The target is a YbjN domain-containing protein from Oscillatoriales.

Target sequence: MFTVSEQNPNPELLSQEYPSDRPVFDVLIDFMTLDGWVYREIEHRRVLALGVEGKNGRFDCYTIVREEERQIAVYSVSPVKVPDYKRYNMATFITLLNYGTVVGNFEMNFQDGELRYKTSLDAEDAALNPALIKHLIYTSVTTMDDYLPGILSVIYGNISPEEAFQRTQY

Starting minibinder sequence: MKYEAEIILPVDEDDKELAEEILQDMKEGEHKQFLFEGEWYMLVYLDGIVNLVQTSGDVLVQHKILN

Here is the predicted structure of the unmutated complex.
């Protein structure tokens, strides 16, 4: 029998099987507790807000649960929006990056320049455990953190998005 | 690092000396974030220019580096 209310940080507890009917939001909270995240729940919306201190900058991360659909999305949001005159260059840059990603993708709102990295999962008719949540969150936050210098170079530098992409490839 | 004109930063008077020290120690390709009056700002040093930017992405001030 599994109990999530007594869990301490233990790698094996992240991977244990969970009932397929456990609410997605509860599994998310289980992970936050097990991994020691500080979060704020956005009231009545099934959304947790995280402040991320990465190696390359600070940004916000949001976990959004659509419980009826058993879906979860994780958005790591760039600390700066993309100015309108740089949005086509940024679209080129993230399109180049996205072609090589396996989990998640960058996306940008052309209306206001919000740039974010999204990972997501559909757990319909499937068990979901904290290990799967861990991978969604950590892939999202590490990917935004890793590429933040490149993002800033496209916005504020004298570099083409193609050159910025080449610098990420070695 | 010396600047072409007076440095303008959105910081409390008590933090001005520290902020200028951080700016003086920045290197090409670096960026630094800071909080002032509930808003996040960023200094972005690229191509000999330190851009002061806000979350909108807009450049508020540019500080050109003298070599």
């Amino acid at each position: 029998m599994f109990t999530v209310s007594e869990q301490n940080p233990n790698p094996e507890l992240l991977s244990q099987e969970y009932p397929s009917d456990r609410p997605v939001f509860d599994v998310l909270i289980d992970f936050m507790t097990l991994d020691g995240w500080v979060y704020r729940e956005i009231e009545h919306r099934r959304v947790l807000a995280l402040g991320v201190e990465g190696k390359n900058g600070r940004f916000d991360c949001y976990t959004i649960v659509r419980e009826e659909e058993r879906q979860i999305a994780v958005y790591s949001v760039s600390p700066v929006k993309v100015p309108d005159y740089k949005r086509y260059n940024m679209a080129t840059f993230i399109t180049l990056l996205n072609y090589g990603t396996v989990v998640g993708n960058f996306e940008m709102n052309f209306q206001d320049g919000e740039l974010r990295y999204k990972t997501s999962l559909d757990a319909e008719d499937a068990a979901l455990n904290p290990a799967l949540i861990k991978h969604l969150i950590y892939t999202s936050v590490t990917t935004m953190d890793d590429y933040l210098p490149g993002i800033l170079s496209v916005i504020y530098g004298n570099i083409s998005p193609e050159e910025a992409f080449q610098r990420t490839q070695y | 690092m010396k600047y072409e004109a007076e440095i303008i930063l959105p910081v409390d008077e008590d933090d001005k000396e520290l902020a200028e020290e951080i700016l003086q120690d920045m290197k090409e390709g670096e960026h630094k974030q800071f909080l002032f009056e509930g808003e996040w700002y960023m200094l972005v040093y690229l191509d000999g220019i330190v851009n002061l930017v806000q979350t909108s992405g807009d450049v508020l001030v540019q500080h050109k580096i003298l070599n």

Every structure and binding effect described here was computed, not measured.

The first step changed the binder's valine 59 to alanine, in a loop that rested against target Tyr156. The variant's predicted grip was looser than before, so the starting design remained the current lead. Alanine made no lasting contact and the binder shifted, forming new contacts with target Pro79 and Tyr156 but losing backbone hydrogen bonds to target Lys81 and Tyr156. Valine's branched side chain probably helped hold the loop in register.

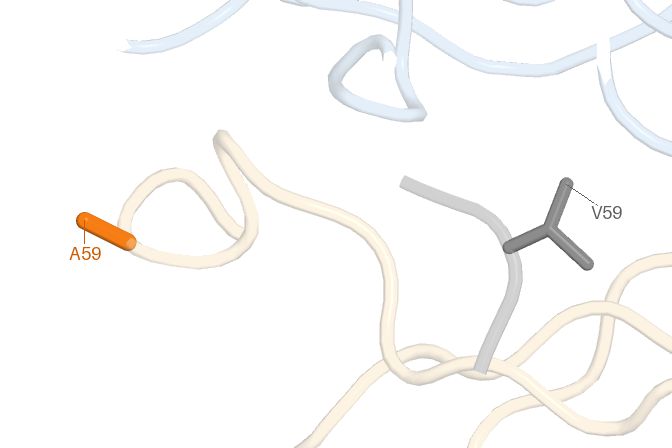
Valine 59 to alanine, with the old binder laid onto the new pose and no target residue near enough to draw; close-ups show old side chains gray, new ones orange and target residues blue. Throughout, dashed lines are the polar contacts of just the one model drawn; the description keeps to bonds found in a majority of the models.

Step 2 changed histidine 31 to leucine, methionine 42 to tyrosine and aspartate 47 to tyrosine. On the target, His31 had hydrogen-bonded to the Asn56 backbone and touched Leu152, Met42 had lain against Pro79, Val80 and Leu152, and Asp47 had hydrogen-bonded to Asn158. Introducing these replacements greatly decreased predicted affinity. Leu31 kept a backbone bond to target Asn56 and Tyr47 reached target Arg167, but Tyr42 lost target Leu152, and the Asn158 bonds disappeared. Weakened contact with target Arg58 may have added to the cost.

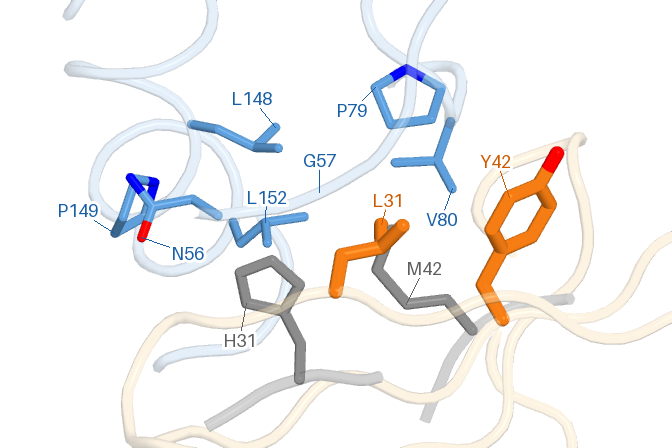
Histidine 31 to leucine and methionine 42 to tyrosine, near target Asn56, Pro79, Val80 and Leu152.

In step 3 the binder was changed by alanine 5 to serine, tryptophan 40 to tyrosine and leucine 46 to phenylalanine. All lay in strands, with Ala5 off the interface, Trp40 against target Arg58, and Leu46 against target Ser153, Tyr156 and Gly157. What followed was a predicted enhancement, and this variant became the current lead. Tyr40 added a hydrogen bond to target Arg58, Phe46 extended to target Leu152, and Ser5 made no steady contact. Fuller packing may have helped, but no single replacement could be credited.

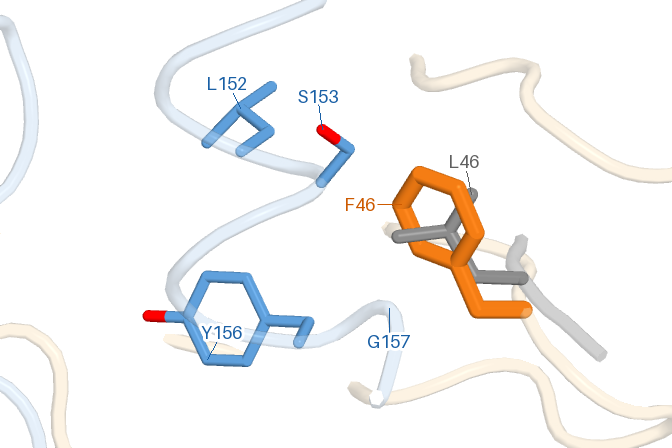
Leucine 46 to phenylalanine, beside target Leu152, Ser153, Tyr156 and Gly157.

Step 4 combined methionine 42 to lysine, glutamine 54 to methionine and glycine 57 to tyrosine. Met42 had contacted target Pro79 and Leu152, Gln54 had grazed target Val80, and the binder's Gly57 had hydrogen-bonded through its backbone to target Tyr156. The predicted grip was far looser, and no reliable pose emerged. A charge on a nonpolar patch or a bulky ring in the loop could have been responsible.

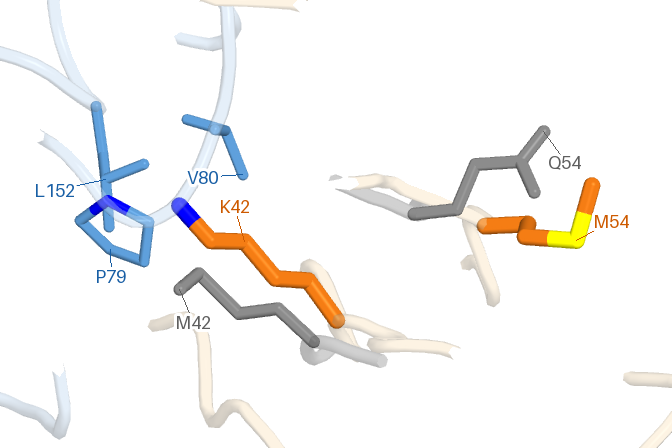
Methionine 42 to lysine and glutamine 54 to methionine, laid onto the earlier pose near target Pro79, Val80 and Leu152.

Step 5 changed histidine 31 to tryptophan, glutamine 33 to leucine and tyrosine 40 to lysine. His31 had bonded to the target's Asn56 backbone, while Gln33 and Tyr40 had both packed against and hydrogen-bonded to target Arg58. Introducing them sharply decreased predicted affinity, leaving the binder's placement uncertain. Leucine's side chain cannot hydrogen-bond, and lysine may have been repelled by the arginine.

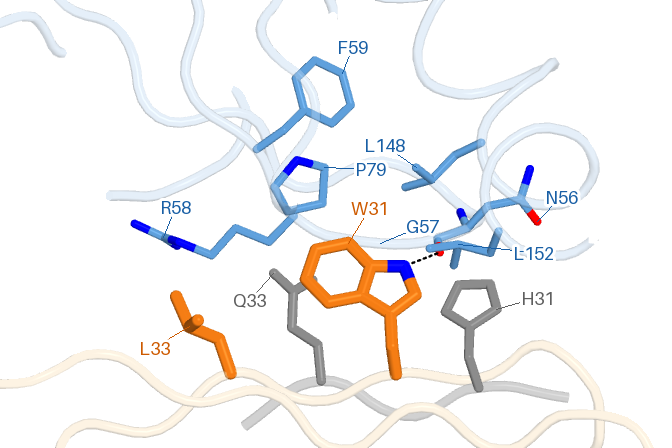
Histidine 31 to tryptophan and glutamine 33 to leucine, near target Asn56, Arg58 and Leu152.

In step 6 the replacements were tyrosine 40 to glutamate, methionine 42 to leucine and asparagine 51 to tyrosine. The old residues had met target Arg58, target Pro79 and Leu152, and the fringe of target Tyr156, respectively. A severe impairment of binding was predicted, with no trustworthy pose. Offering the arginine an opposite charge was evidently insufficient in this combination.

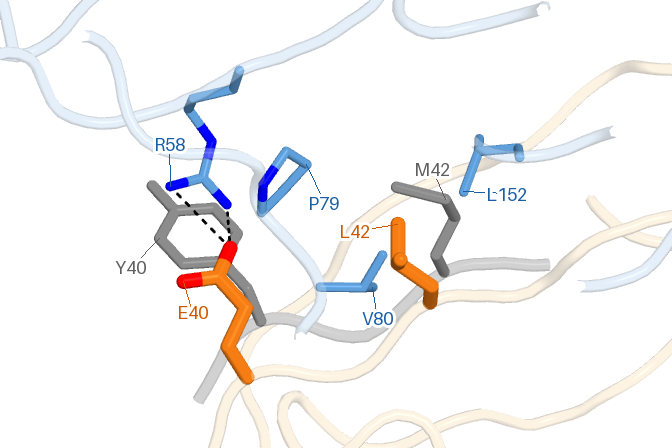
Tyrosine 40 to glutamate and methionine 42 to leucine, near target Arg58, Pro79, Val80 and Leu152.

Step 7 changed only histidine 63 to tyrosine, at a strand position with no steady target contact. The predicted grip was tighter than before, and the variant became the current lead. Tyr63 also stayed off the target, so contacts did not explain the gain. Tyrosine suits beta strands and may have steadied the binder's fold.

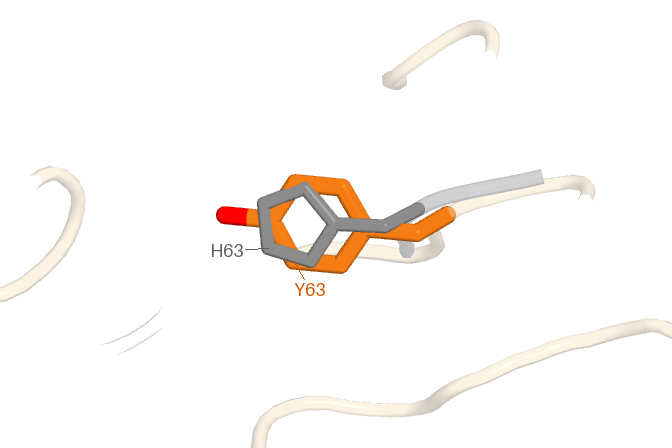
Histidine 63 to tyrosine, with no target residue near enough to draw.

Step 8 changed aspartate 15 to leucine, tyrosine 40 to tryptophan and phenylalanine 46 to leucine. Asp15 had sat in a helix off the interface, Tyr40 had bonded to target Arg58, and Phe46 had covered target Leu152, Ser153, Tyr156 and Gly157. Introducing these replacements increased predicted affinity, and all were carried into the current lead. The restored Trp40 and Leu46 gave up the Arg58 hydrogen bond and the Leu152 contact, while binder Asp47 gained a bond to the target's Asn158 backbone. Leu15 made no steady contact, but might have stabilized its helix.

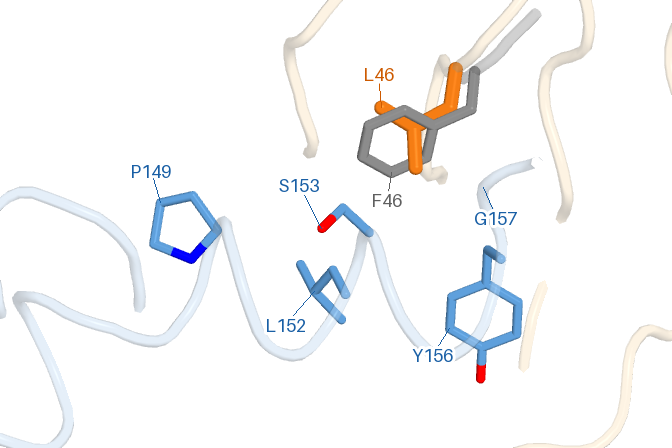
Phenylalanine 46 to leucine, beside target Leu152, Ser153, Tyr156 and Gly157.

In step 9 the binder was changed by histidine 31 to phenylalanine, leucine 46 to lysine and threonine 55 to serine. On the target, His31 had bonded to Asn56, Leu46 had covered Ser153, Tyr156 and Gly157, and Thr55 had paired backbones with Lys81. The predicted result was impairment. Ser55 kept the pairing and Lys46 added a bond to target Ser153. Phe31 spread onto target Leu148 and Pro149 but lost the Asn56 bond, which extra packing may not have repaid.

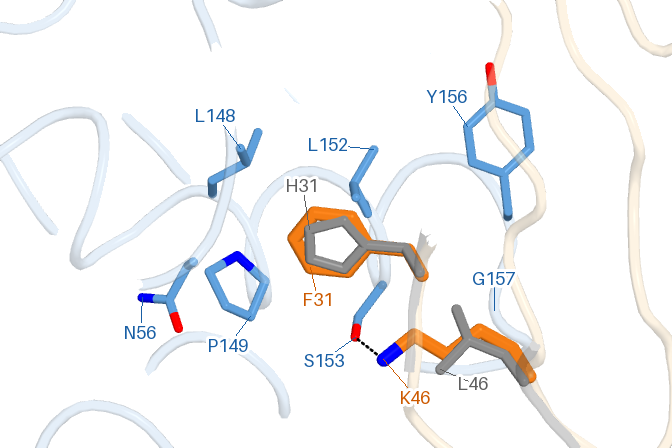
Histidine 31 to phenylalanine and leucine 46 to lysine, near target Asn56, Leu152, Ser153 and Tyr156.

Step 10 combined leucine 23 to isoleucine, methionine 42 to tyrosine and threonine 55 to serine. Leu23 had lain off the interface, Met42 against target Pro79 and Leu152, and Thr55 alongside target Lys81. The predicted grip was much looser. Ile23 remained apart from the target and Ser55 kept its backbone bond. Tyr42 bonded to the target's Pro79 backbone but again lost Leu152, suggesting that a rigid ring fitted here less well than flexible methionine.

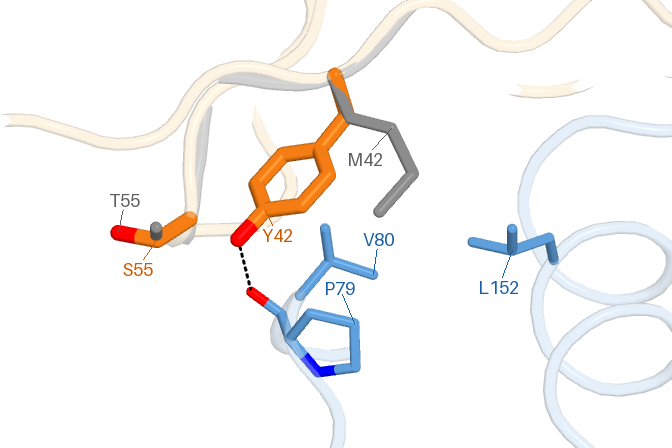
Methionine 42 to tyrosine and threonine 55 to serine, near target Pro79, Val80 and Leu152.

Step 11 changed tryptophan 40 to tyrosine alone, at the position resting on target Arg58. Introducing it left predicted affinity essentially unchanged, and the current lead kept tryptophan. Tyrosine retained the packing and added a hydrogen bond to the arginine. That bond apparently offered little net benefit, perhaps because it competed with water.

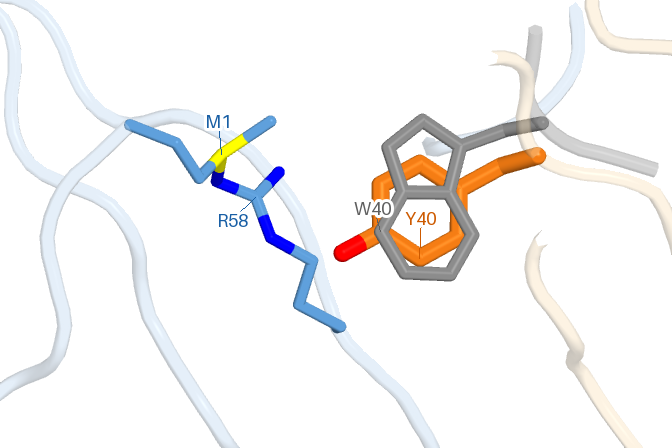
Tryptophan 40 to tyrosine, with target Met1 and Arg58.

In step 12 the binder was changed by histidine 31 to isoleucine, tryptophan 40 to aspartate and methionine 42 to leucine. The old residues had engaged target Asn56 and Leu152, Arg58, and Pro79 and Leu152, respectively. A large predicted impairment followed. Asp40 formed a salt bridge with target Arg58, but Ile31 lost the Asn56 bond and Leu42 touched only target Val80. The charge pair seemingly could not offset these losses.

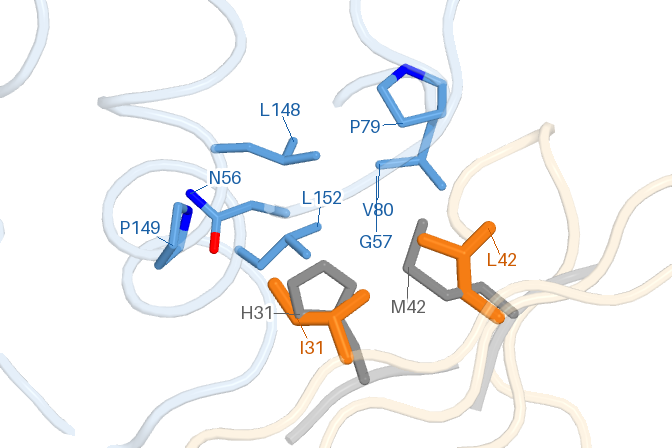
Histidine 31 to isoleucine and methionine 42 to leucine, near target Asn56, Pro79, Val80 and Leu152.

Step 13 changed histidine 31 to tyrosine, methionine 42 to arginine and leucine 46 to alanine. His31 and Met42 had both touched target Leu152, and Leu46 had covered neighboring Ser153, Tyr156 and Gly157. The predicted grip was far looser, with no dependable pose. Adding a charge while trimming a nonpolar side chain probably spoiled the fit along the target helix.

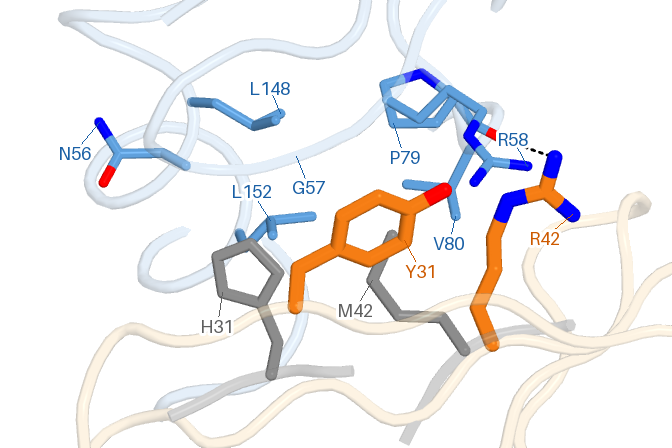
Histidine 31 to tyrosine and methionine 42 to arginine, near target Asn56, Arg58, Pro79 and Leu152.

Step 14 changed tryptophan 40 to histidine, where the larger ring had lain against target Arg58. Introducing it left predicted affinity about the same, and tryptophan stayed. Histidine only brushed the arginine, implying that extensive packing at this position was dispensable.

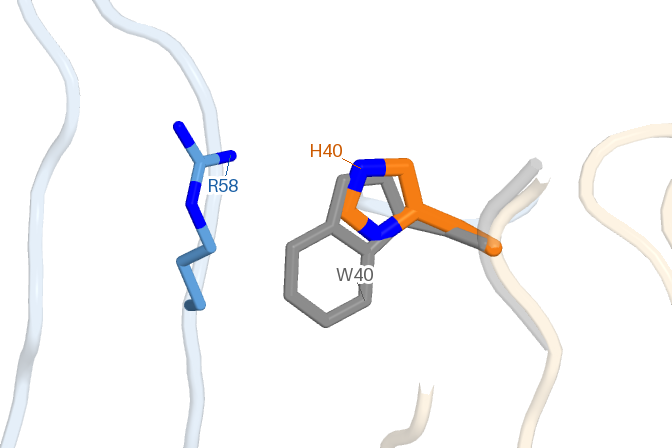
Tryptophan 40 to histidine, beside target Arg58.

In step 15 the replacements were glutamine 33 to isoleucine, leucine 46 to methionine and glycine 57 to alanine. On the target, Gln33 had bonded to the Arg58 backbone, Leu46 had covered Ser153, Tyr156 and Gly157, and the glycine had bonded to Tyr156. What followed was a severe predicted impairment, and the binder could not be placed with confidence. Losing glutamine's amide or glycine's backbone freedom may have been the cause.

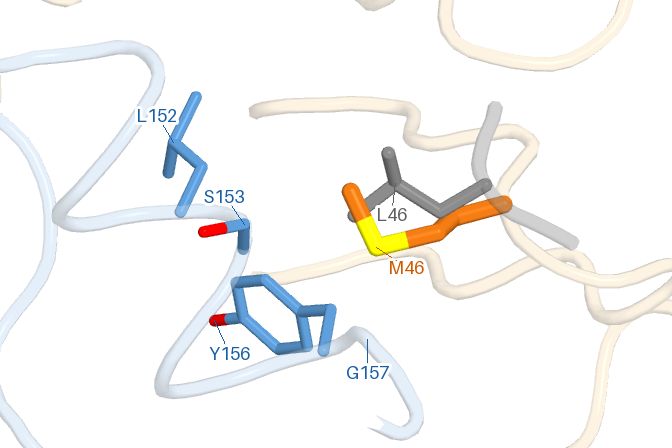
Leucine 46 to methionine, laid onto the earlier pose beside target Leu152, Ser153, Tyr156 and Gly157.

Step 16 combined tryptophan 40 to tyrosine, aspartate 47 to valine and glutamine 54 to lysine. Trp40 had rested on target Arg58, Asp47 had bonded to the target's Asn158 backbone, and Gln54 had skimmed target Val80. The predicted grip was looser than before. Tyr40 bonded to the arginine and Lys54 still only skimmed Val80, while Val47 exchanged Asn158 for contact with target Gly157. Since Tyr40 alone had been neutral, the lost Asn158 bond was a plausible cause.

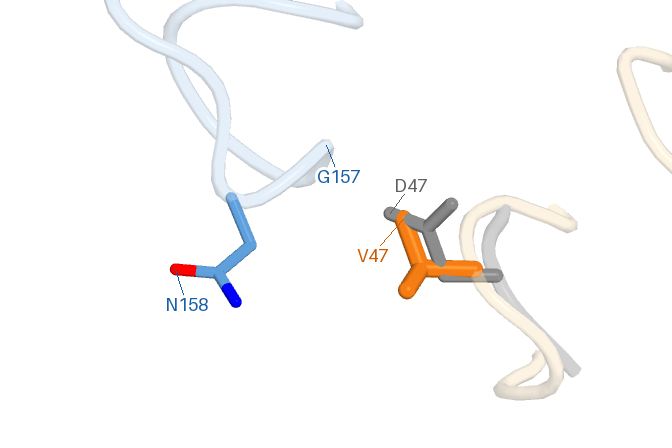
Aspartate 47 to valine, near target Gly157 and Asn158.

Step 17 changed serine 5 to alanine, lysine 27 to glutamate and glutamine 62 to lysine, none of which had steadily touched the target. Introducing them made no appreciable difference to predicted affinity, and they were not retained. The new residues also stayed off the interface, which may explain the tolerance.

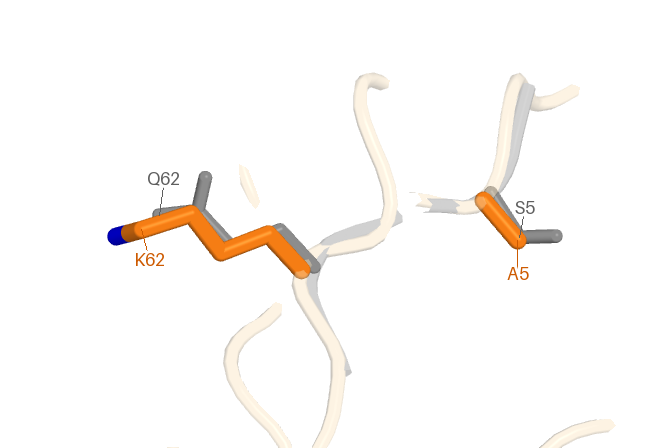
Serine 5 to alanine and glutamine 62 to lysine, with no target residue near enough to draw.

In step 18 the binder was changed by methionine 42 to tyrosine, aspartate 47 to tryptophan and threonine 55 to valine. The old residues had engaged target Pro79 and Leu152, Asn158, and Lys81, respectively. The predicted consequence was a large impairment, without a credible pose. Bulky rings may have disrupted both the nonpolar patch and the loop's polar contact.

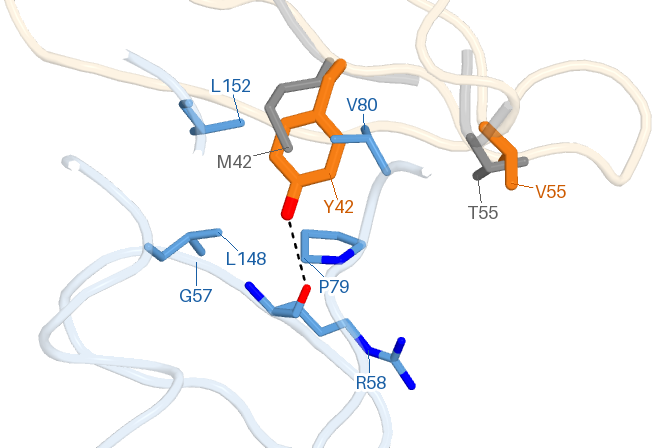
Methionine 42 to tyrosine and threonine 55 to valine, near target Pro79, Val80 and Leu152.

Step 19 changed aspartate 47 to serine, valine 53 to methionine and glycine 57 to valine. Asp47 had bonded to target Asn158, while Val53 and the glycine had met target Tyr156. The predicted grip was much looser. Ser47 and Met53 kept their partners, but Val57 lost its contact and the binder shifted, separating its Thr55 from target Lys81 and its Val59 from target Tyr156. The resemblance to step 1 suggested that this loop's shape mattered.

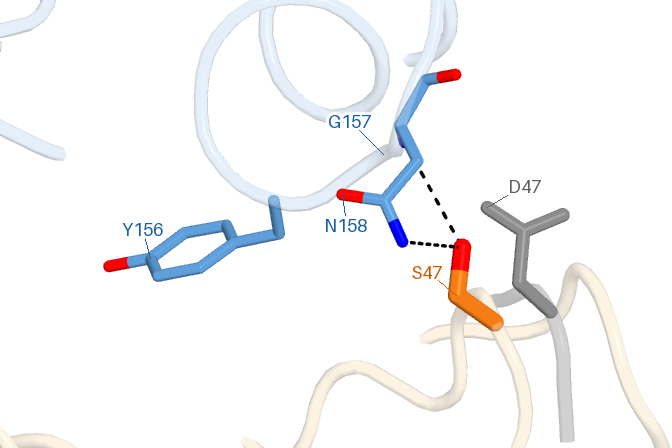
Aspartate 47 to serine, near target Tyr156, Gly157 and Asn158.

The best design overall came from step 8, with a confidently modelled interface and far better predicted binding than the start. Its net replacements were alanine 5 to serine, aspartate 15 to leucine and histidine 63 to tyrosine. None steadily touched the target, so their benefit was presumably indirect, and only Tyr63 had been tested alone.

Final sequence: MKYESEIILPVDEDLKELAEEILQDMKEGEHKQFLFEGEWYMLVYLDGIVNLVQTSGDVLVQYKILN

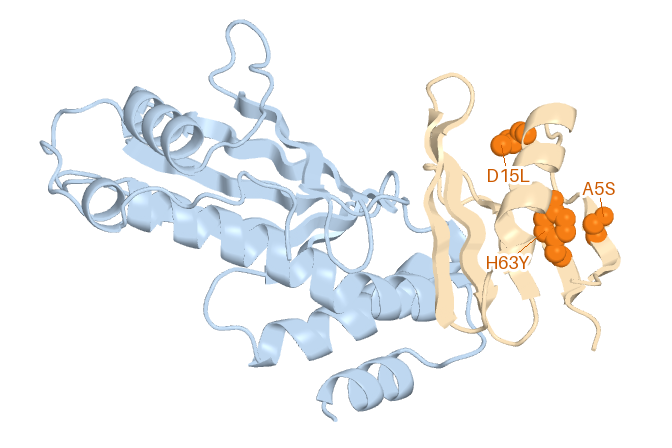
The final complex, with the target pale blue, the binder pale orange and side chains that differ from the start as orange spheres.

The predictions favored nonpolar side chains along the target helix: binder Val44, Val53 and Val59 around target Tyr156, leucine or phenylalanine at 46, and methionine at 42 spanning target Pro79 and Leu152. They favored hydrogen bonds around this patch, from binder His31, Gln33 and Asp47 to the backbones of target Asn56, Arg58 and Asn158, and from the backbones of binder Thr55 and Gly57 to target Lys81 and Tyr156. Binder position 40, facing target Arg58, accepted tryptophan, tyrosine or histidine.

They disfavored shrinking binder Val59, and every variant that put a charge at 40 or replaced His31, Gln33, Met42, Asp47 or Gly57, although those replacements always came in combinations. The safest course they suggested was to preserve this interface and seek gains in the fold supporting it.